Student: A negatively charged glutamate sits on a helical surface of our target, an acetyltransferase from Pseudomonadota annotated as a ribosomal protein N-acetylase. The binder is a nanobody.

The target sequence is: MPSSVNLFPEPIHTQSFSLEGVAESDFESLYAVASDPLIWEQHPESNRWQRDVFSVFFANGLANDLGCFVIRERLTQEVVGSTRYYGYDETDRCVRIGFTFLARKHWGTSANREIKDGMLERAFKLCESVLFDIGPENRRSITAVEKLGGVYSHTESPTKAVYVLKSSQWAPVG

The starting nanobody is: QVQLQESGGGLVQPGGSLRLSCAASGTLFSKDLLGWYRQAPGKERELVASIFSSGYGIYAESVEGRFTISRDNVKNTLYLQMNSLKPEDTAMYYCRDLIEDSWGQGTQVTVSS

A model of the two together, with the target as the first chain:
């Protein structure tokens, strides 16, 4: 279905991380991170640590035409997670960011904020708002989006709450 | 619904080879993530290899270098070439469409001296 265009083709570089387009050869390095069950504990699909479940998650990321990234630490080149753009709507001038996971050593640090700020900077060149689809029980993700300035909009389903961040409300750190 | 049927199993001596086939009916086979699983007696079913729509395969460590997964999207057929077979490869082998969560009924592979 050729209904989407890769609108964010270039790598994203932040101070500590690089976000580069996912390739099939990244499977094992990403799975080495994703196989930690605690990463998915609060997620509606909490079994993504299982190899076959993660394989579907990964395959959907490979098929993503808007941008699906492997996140690497710049100093060590260690793969530490993944994130995506999806759901671009030219009429509403919005895009979604999500499917983000990070190695637990980066939890409670500035890593998620730094990565999201890089993605937001690019997104806001084309869009007025960014949406985040978050499981209502995923308190870590909700807290992270609220710290970015995202505001609860509505609950779309029992497993999907939608948070909105407008470009006018975004104040990047630093 | 996708329907899957395996064939090509049999009895083979250690070091031998077999090629498994999985015939599919359905319209989305060519876009789906596909895989081969196996279940040895008394063991849980395990993923052996999977293949993305591009033809890129990923493998369990125990079979890497010996098994090759492939697909023919014109014939809607998934293959598993199994070389250098060992007694521990003895199992019922199943194909699966991981997107549709559809399974075949299995084909027996027995590696015995």
């Amino acid at each position: 279905m050729p209904s989407s265009v890769n609108l964010f083709p270039e790598p994203i570089h932040t101070q500590s991380f690089s976000l580069e387009g996912v390739a099939e050869s990244d499977f094992e390095s990403l799975y080495a991170v994703a196989s930690d069950p605690l990463i998915w504990e609060q997620h509606p699909e909490s079994n993504r640590w299982q190899r076959d479940v993660f394989s579907v998650f990964f395959a959907n990321g490979l098929a993503n035409d808007l941008g699906c990234f492997v996140i690497r630490e710049r100093l060590t080149q260690e793969v530490v997670g993944s994130t995506r753009y999806y759901g671009y709507d030219e009429t509403d001038r919005c895009v979604r960011i999500g499917f983000t996971f990070l190695a637990r050593k980066h939890w409670g640090t500035s890593a998620n904020r730094e990565i999201k700020d890089g993605m937001l900077e690019r997104a806001f060149k084309l869009c007025e708002s960014v949406l985040f689809d978050i499981g209502p029980e995923n308190r870590r993700s909700i807290t992270a989006v609220e710290k970015l300035g995202g505001v609860y909009s509505h609950t779309e389903s029992p497993t999907k709450a939608v948070y909105v961040l407008k470009s006018s409300q975004w104040a990047p750190v630093g | 619904q996708v329907q899957l049927q395996e064939s090509g199993g049999g009895l083979v001596q250690p070091g031998g080879s077999l090629r498994l086939s999985c015939a599919a009916s359905g319209t989305l086979f060519s876009k789906d993530l596909l895989g081969w699983y196996r279940q040895a007696p008394g063991k849980e079913r395990e993923l052996v290899a999977s293949i993305f729509s591009s033809g890129y395969g990923i493998y369990a460590e125990s079979v890497e270098g010996r098994f090759t997964i492939s697909r023919d999207n014109v014939k809607n057929t998934l293959y598993l070439q199994m070389n250098s077979l060992k007694p521990e490869d003895t199992a019922m082998y199943y194909c699966r469409d991981l997107i549709e969560d559809s399974w075949g009924q299995g084909t027996q592979v027995t590696v015995s001296s």

How should I read the variants?

Tutor: Every structure and outcome here is a model's prediction, untested by experiment. Each variant edits the running best nanobody, initially the starting one, and is compared with it. Numbering is sequential along each chain, with no antibody scheme.

Student: Does predicted binding get worse or better with Leu33 to Met in CDR1 and Leu98 to Asp in CDR3?

Tutor: Worse, most likely. Methionine is more flexible than leucine, and aspartate puts a charge in place of a greasy side chain. But neither this variant nor the start has a reliable pose, so contacts cannot explain the result. The start remains the running best.

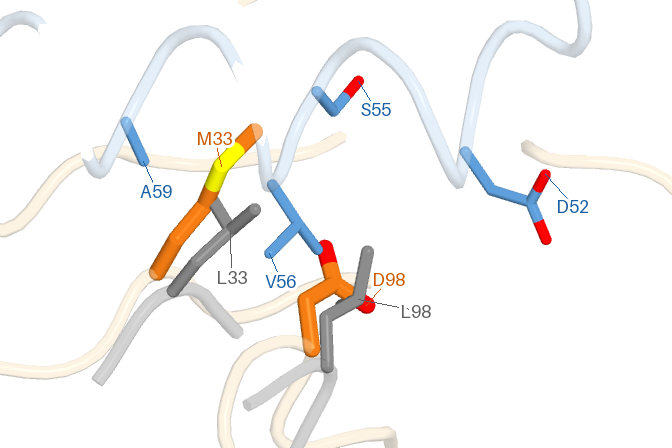
Leu33 to Met and Leu98 to Asp near the target's Asp52, Ser55, Val56 and Ala59, with old side chains gray, new ones orange and target residues blue. Here and below, any dashes link polar atoms that lie close in one sampled model; a bond that most other predictions lack is treated as absent in the text.

Student: True or false: Ser54 to Gly, in CDR2, would boost predicted affinity.

Tutor: True, it goes up greatly. A credible pose emerges, with the backbone of Gly54 hydrogen bonding to the target's Glu24. Glycine allows backbone angles that other residues resist, which may let the loop fit around that glutamate. This becomes the running best.

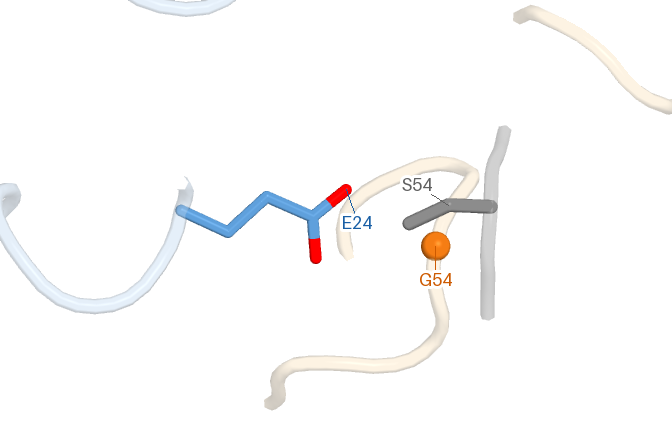
Ser54 to Gly beside the target's Glu24.

Student: Could Tyr56 to Phe, also in CDR2, cost the binder some grip?

Tutor: No, the modelled grip stays about as before. Both residues lie against the target's Glu24 and Ser25 and make a backbone hydrogen bond to Glu24, so the hydroxyl seems dispensable. The running best keeps tyrosine.

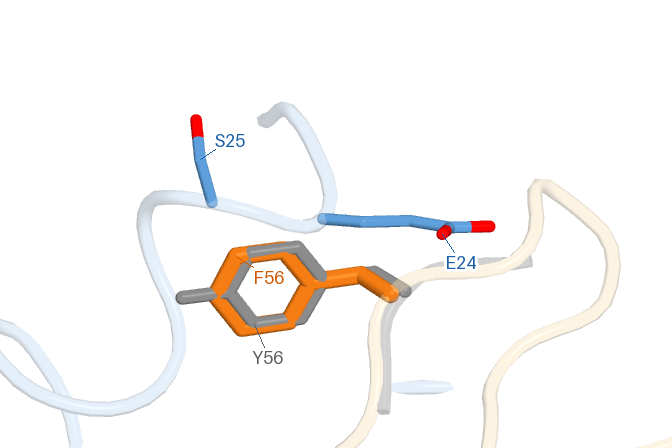
Tyr56 to Phe with the target's Glu24 and Ser25.

Student: Can Leu33 to Val, with Tyr59 to Ile in CDR2, be regarded as beneficial?

Tutor: No, the pair is predicted to be detrimental. Leu33 rests on the target's Ser55, Val56 and Ala59, whereas the shorter valine only grazes Ser55 and Ala59. Ile59 loses the tyrosine's faint contact with the target's Arg51. The binder's Leu98 shifts from the target's Val56 to Asp52, while its Ile99 picks up Val56 and its Lys31 meets Ala63. Lost reach at position 33 is a plausible cause, though either edit could contribute. Neither is kept.

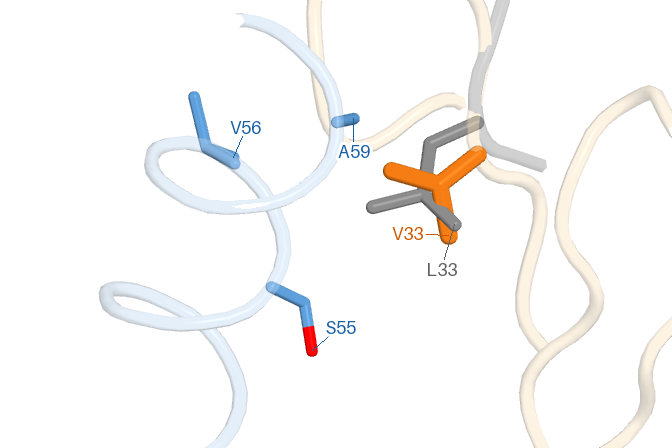
Leu33 to Val facing the target's Ser55, Val56 and Ala59.

Student: Is binding worse or better with Gly55 to Arg and Tyr56 to Lys?

Tutor: Much worse, most likely. In the running best, Gly55 brushes the target's Glu24, and Tyr56 supplies its backbone bond and ring packing. With the edits, no dependable pose remains. Positive charges might seem suited to a glutamate, but losing both glycine and ring may spoil the loop's fit. Both edits are dropped.

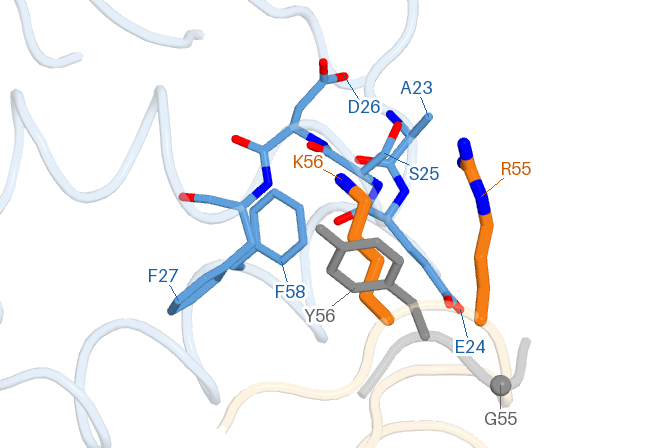
Gly55 to Arg and Tyr56 to Lys laid onto the earlier pose, near the target's Glu24, Ser25 and Phe27.

Student: True or false: Leu33 to Tyr would raise affinity.

Tutor: False; predicted affinity stays about level. Tyrosine covers the target's Ser55, Val56 and Ala59 as leucine does, and adds a hydrogen bond to Ser55. The binder's Gly55 also gains a backbone bond to Glu24. However, the target's Asp52 loses a hydrogen bond from the binder's Tyr37 and a salt bridge from its Arg96. Gains and losses may cancel, and the running best is unchanged.

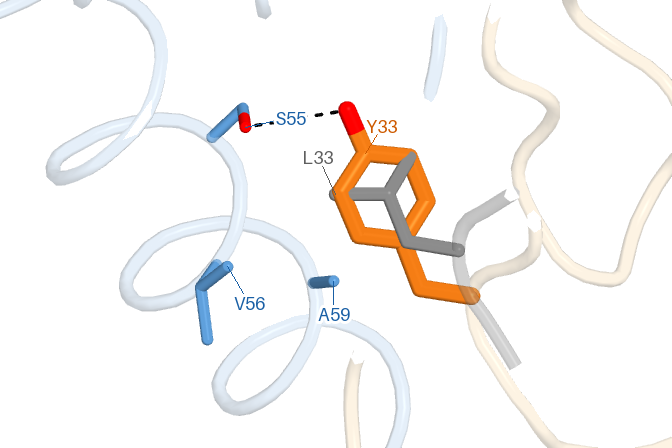
Leu33 to Tyr against the target's Ser55, Val56 and Ala59.

Student: Could Phe52 to Gln in CDR2, together with Leu98 to Met, weaken the grip?

Tutor: Yes, the predicted grip loosens drastically, and the pose becomes uncertain. The binder's Phe52 nestles among the target's Glu24, Phe27, Phe58, Ala59 and Leu62, while Leu98 leans on the target's Val56. Polar glutamine is a poor substitute for a ring in such a hydrophobic patch, so it is the likelier cause, though the edits are not separated. Neither carries forward.

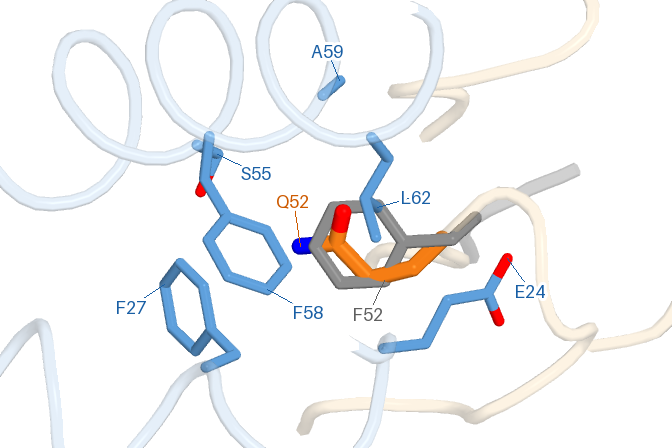
Phe52 to Gln laid onto the earlier pose, among the target's Glu24, Phe27, Phe58, Ala59 and Leu62.

Student: Can Ser53 to Arg, in CDR2, be considered helpful?

Tutor: No, it is predicted to be inconsequential. Serine hardly reaches the target's Glu24; arginine hydrogen bonds to it through the backbone, but its charge yields no salt bridge. Meanwhile the binder's Leu98 comes off the target's Val56. Serine stays.

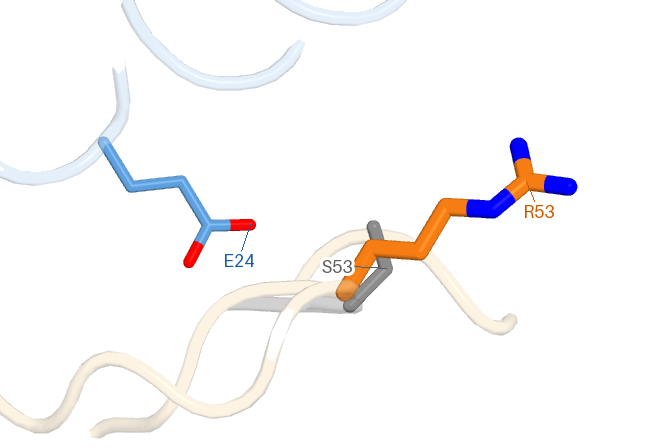
Ser53 to Arg beside the target's Glu24.

Student: Does binding get worse or better with Leu33 to Tyr plus Ile58 to Leu in CDR2?

Tutor: Better, most likely. Tyr33 again keeps leucine's packing and bonds to the target's Ser55, with the same gain at Glu24 and losses at Asp52. Leu58 sits against the target's Phe27, as isoleucine does. Since Tyr33 alone makes little difference, the benefit seems to need Leu58, by itself or in combination, though the contacts do not show why. Both edits enter the running best.

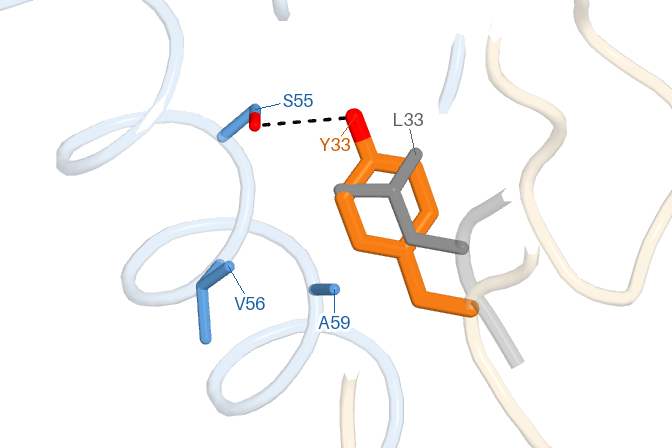
Leu33 to Tyr with the target's Ser55, Val56 and Ala59.

Student: True or false: Phe29 to Thr, in CDR1, would increase affinity.

Tutor: True, predicted affinity goes up, although neither residue makes lasting contact with the target. Elsewhere, the binder's Lys31 gains packing on the target's Ala63 and a salt bridge to Asp65, and the binder's Leu47 meets the target's Asp52. Removing the bulky ring may let CDR1 settle differently. Thr29 joins the running best.

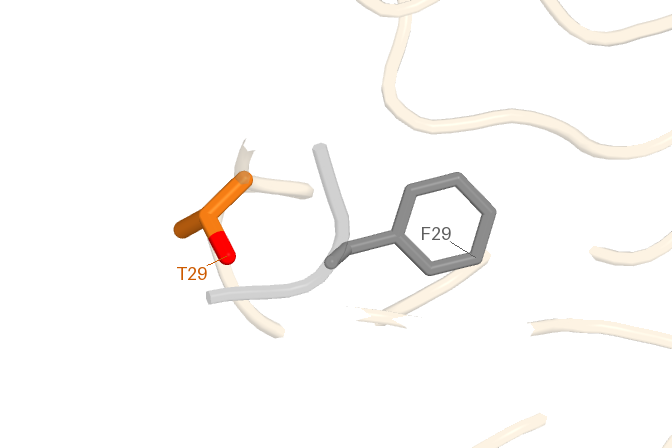
Phe29 to Thr, with the old binder laid onto the new pose and no target residue close enough to draw.

Student: Could Tyr33 to Ala and Gly55 to Asn cost some grip?

Tutor: Yes, the modelled grip loosens a great deal. Ala33 gives up the bond and packing at the target's Ser55 and Val56, and only skims Ala59. The binder's Asn55 and Tyr56 both lose their backbone bonds to the target's Glu24, and its Phe52 leaves the target's Phe27. Ile99 gains contact with the target's Ala59 and Asn60, apparently too little to compensate. Either edit could be responsible, and both are discarded.

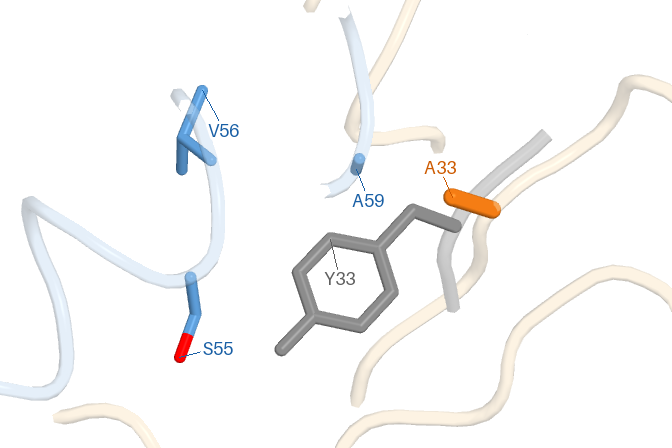
Tyr33 to Ala opposite the target's Ser55, Val56 and Ala59.

Student: Can Leu98 to Phe be regarded as beneficial for engaging the target?

Tutor: No, it is detrimental in the prediction. Both side chains press on the target's Val56, so the contacts leave this unexplained. A rigid ring may simply fit less comfortably there. Leucine stays.

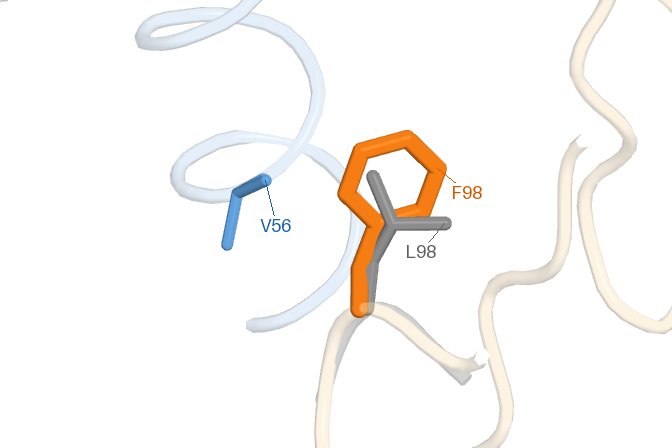
Leu98 to Phe against the target's Val56.

Student: Is binding worse or better with Tyr56 to Ser?

Tutor: Worse, most likely. Serine keeps the backbone bond and packing at the target's Glu24 and even adds a hydrogen bond to it, but loses the packing on Ser25. Given that phenylalanine is tolerated here, the ring's coverage seems worth more than an extra polar contact. Tyrosine stays.

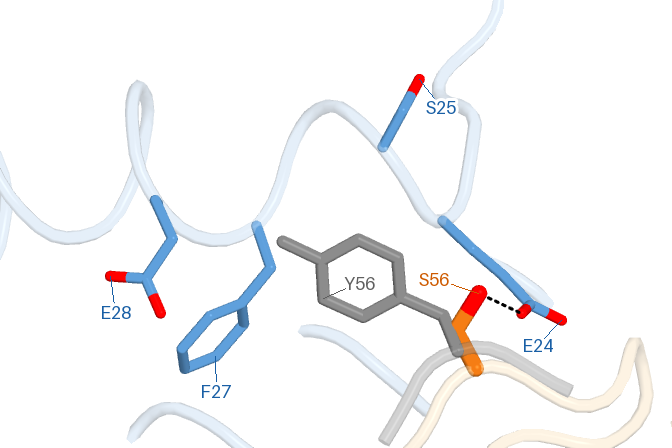
Tyr56 to Ser near the target's Glu24, Ser25, Phe27 and Glu28.

Student: True or false: Ser53 to Asn with Gly55 to Ile would boost affinity.

Tutor: False; predicted affinity falls steeply, and no trustworthy pose is left. In the running best, Ser53 lightly touches the target's Glu24 and Gly55 bonds to it through the backbone. Position 53 accepts even arginine, so suspicion falls on the branched isoleucine, which could distort the turn, though it is not tried alone. Neither edit is kept.

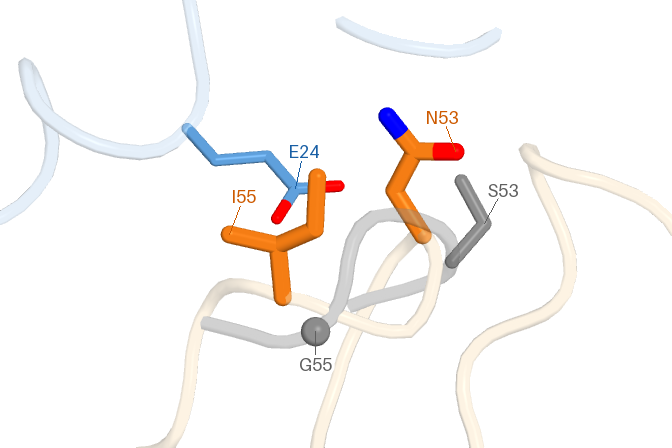
Ser53 to Asn and Gly55 to Ile laid onto the earlier pose, by the target's Glu24.

Student: Could Ile99 to Val, in CDR3, loosen the grip?

Tutor: No, the computed grip is much as before. Isoleucine only grazes the target's Val56, Ala59 and Asn60, and valine just Asn60, so there is probably little to lose. The running best retains isoleucine.

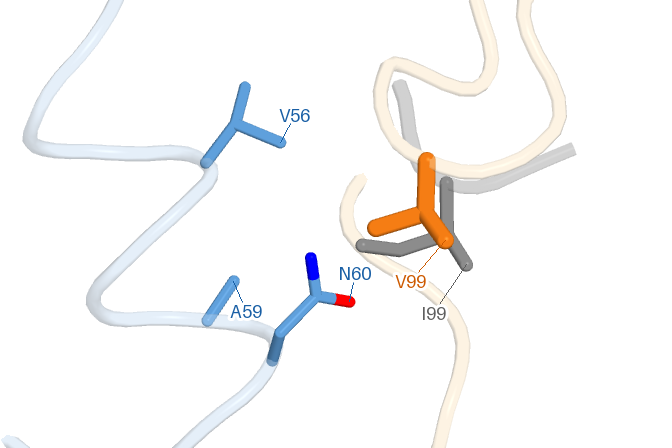
Ile99 to Val near the target's Val56, Ala59 and Asn60.

Student: Can Asp32 to Asn in CDR1, with Ser53 to Ala, be counted as beneficial?

Tutor: Yes, the pair is predicted to be beneficial. Ala53 turns serine's faint contact with the target's Glu24 into a backbone hydrogen bond. Position 32 has no stable target contact either way, though shedding a negative charge might help near an acidic surface. The binder's Ile99 settles onto the target's Ala59 and Asn60, while its Lys31 eases off Ala63. Arg53 makes the same backbone bond without a gain, so that bond may not be the explanation. Both edits join the running best, and neither can take sole credit.

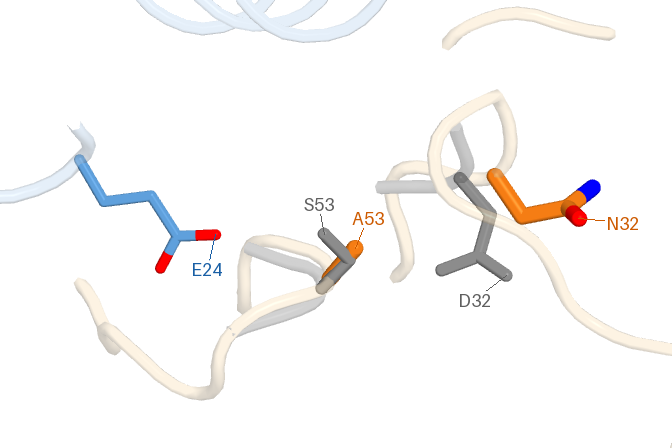
Asp32 to Asn and Ser53 to Ala, with the target's Glu24.

Student: Does binding get worse or better with Lys31 to Asp, in CDR1?

Tutor: Worse, most likely. Aspartate lies against the target's Ala63, which lysine only brushes, but the binder's Ile99 loses its hold on the target's Ala59 and Asn60. Repulsion may contribute too, since the target's Asp65 pairs with Lys31 in an earlier design. Lysine stays.

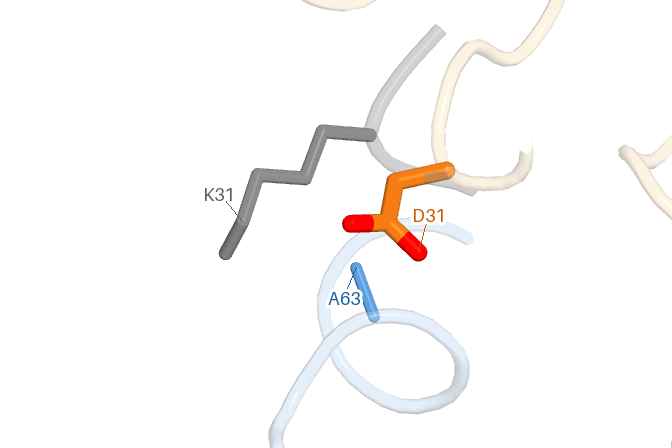
Lys31 to Asp beside the target's Ala63.

Student: True or false: Ala53 to Ile with Tyr56 to Gly would improve affinity.

Tutor: False; predicted affinity goes down. Both positions keep their backbone bonds to the target's Glu24, but Gly56 has no ring to cover Glu24 and Ser25. The binder's Gly55 loses its bond to Glu24 and its Phe52 parts from the target's Phe27, although its Ser30 gains contact with Ala63. This echoes the serine result at position 56, but Ile53 may share the blame. Neither is adopted.

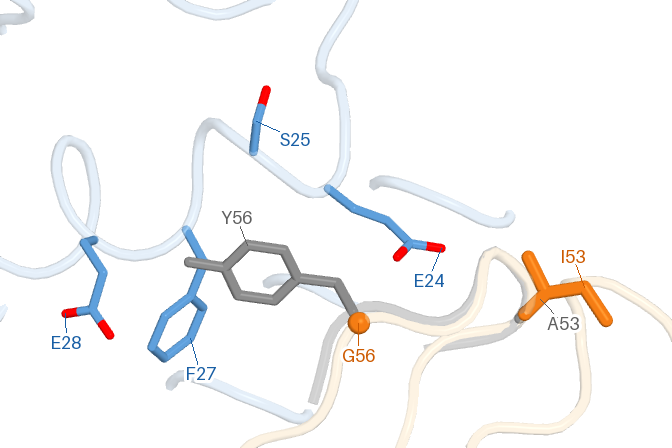
Ala53 to Ile and Tyr56 to Gly near the target's Glu24, Ser25, Phe27 and Glu28.

Student: Which design is best overall?

Tutor: The one carrying Phe29 to Thr, Asp32 to Asn, Leu33 to Tyr, Ser53 to Ala, Ser54 to Gly and Ile58 to Leu. It is predicted to bind far better than the start, with a confidently modelled interface.

Its sequence is: QVQLQESGGGLVQPGGSLRLSCAASGTLTSKNYLGWYRQAPGKERELVASIFAGGYGLYAESVEGRFTISRDNVKNTLYLQMNSLKPEDTAMYYCRDLIEDSWGQGTQVTVSS

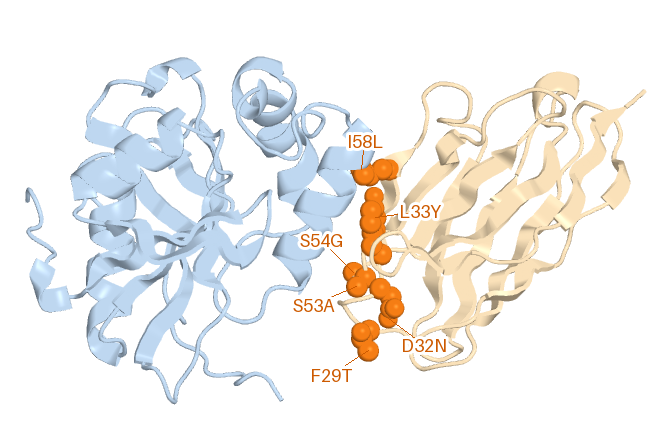
The whole final complex, with the target pale blue, the binder pale orange and side chains that differ from the start as orange spheres.

Student: So what does this target want from a binder?

Tutor: The predictions favor a CDR2 that holds the target's Glu24 through backbone hydrogen bonds from binder positions 53 to 56. That means glycine at 54 and probably 55, with more freedom at 53, and an aromatic ring at 56 to cover the target's Glu24 and Ser25. Alongside, they favor the binder's Phe52 in the hydrophobic patch formed by the target's Phe27, Phe58, Ala59 and Leu62, with the binder's Leu58 also against Phe27.

Binder position 33 seems to need a large side chain, such as tyrosine or leucine, spanning the target's Ser55, Val56 and Ala59. In CDR3, leucine at 98 suits the target's Val56, and isoleucine or valine serves at 99. Away from direct contact, threonine is preferred to phenylalanine at 29.

In the binder, the predictions argue against aspartate at 31, serine at 56 and phenylalanine at 98. On the weaker evidence of paired edits, they also discourage shrinking position 33, putting a polar residue at 52 or replacing the glycine at 55.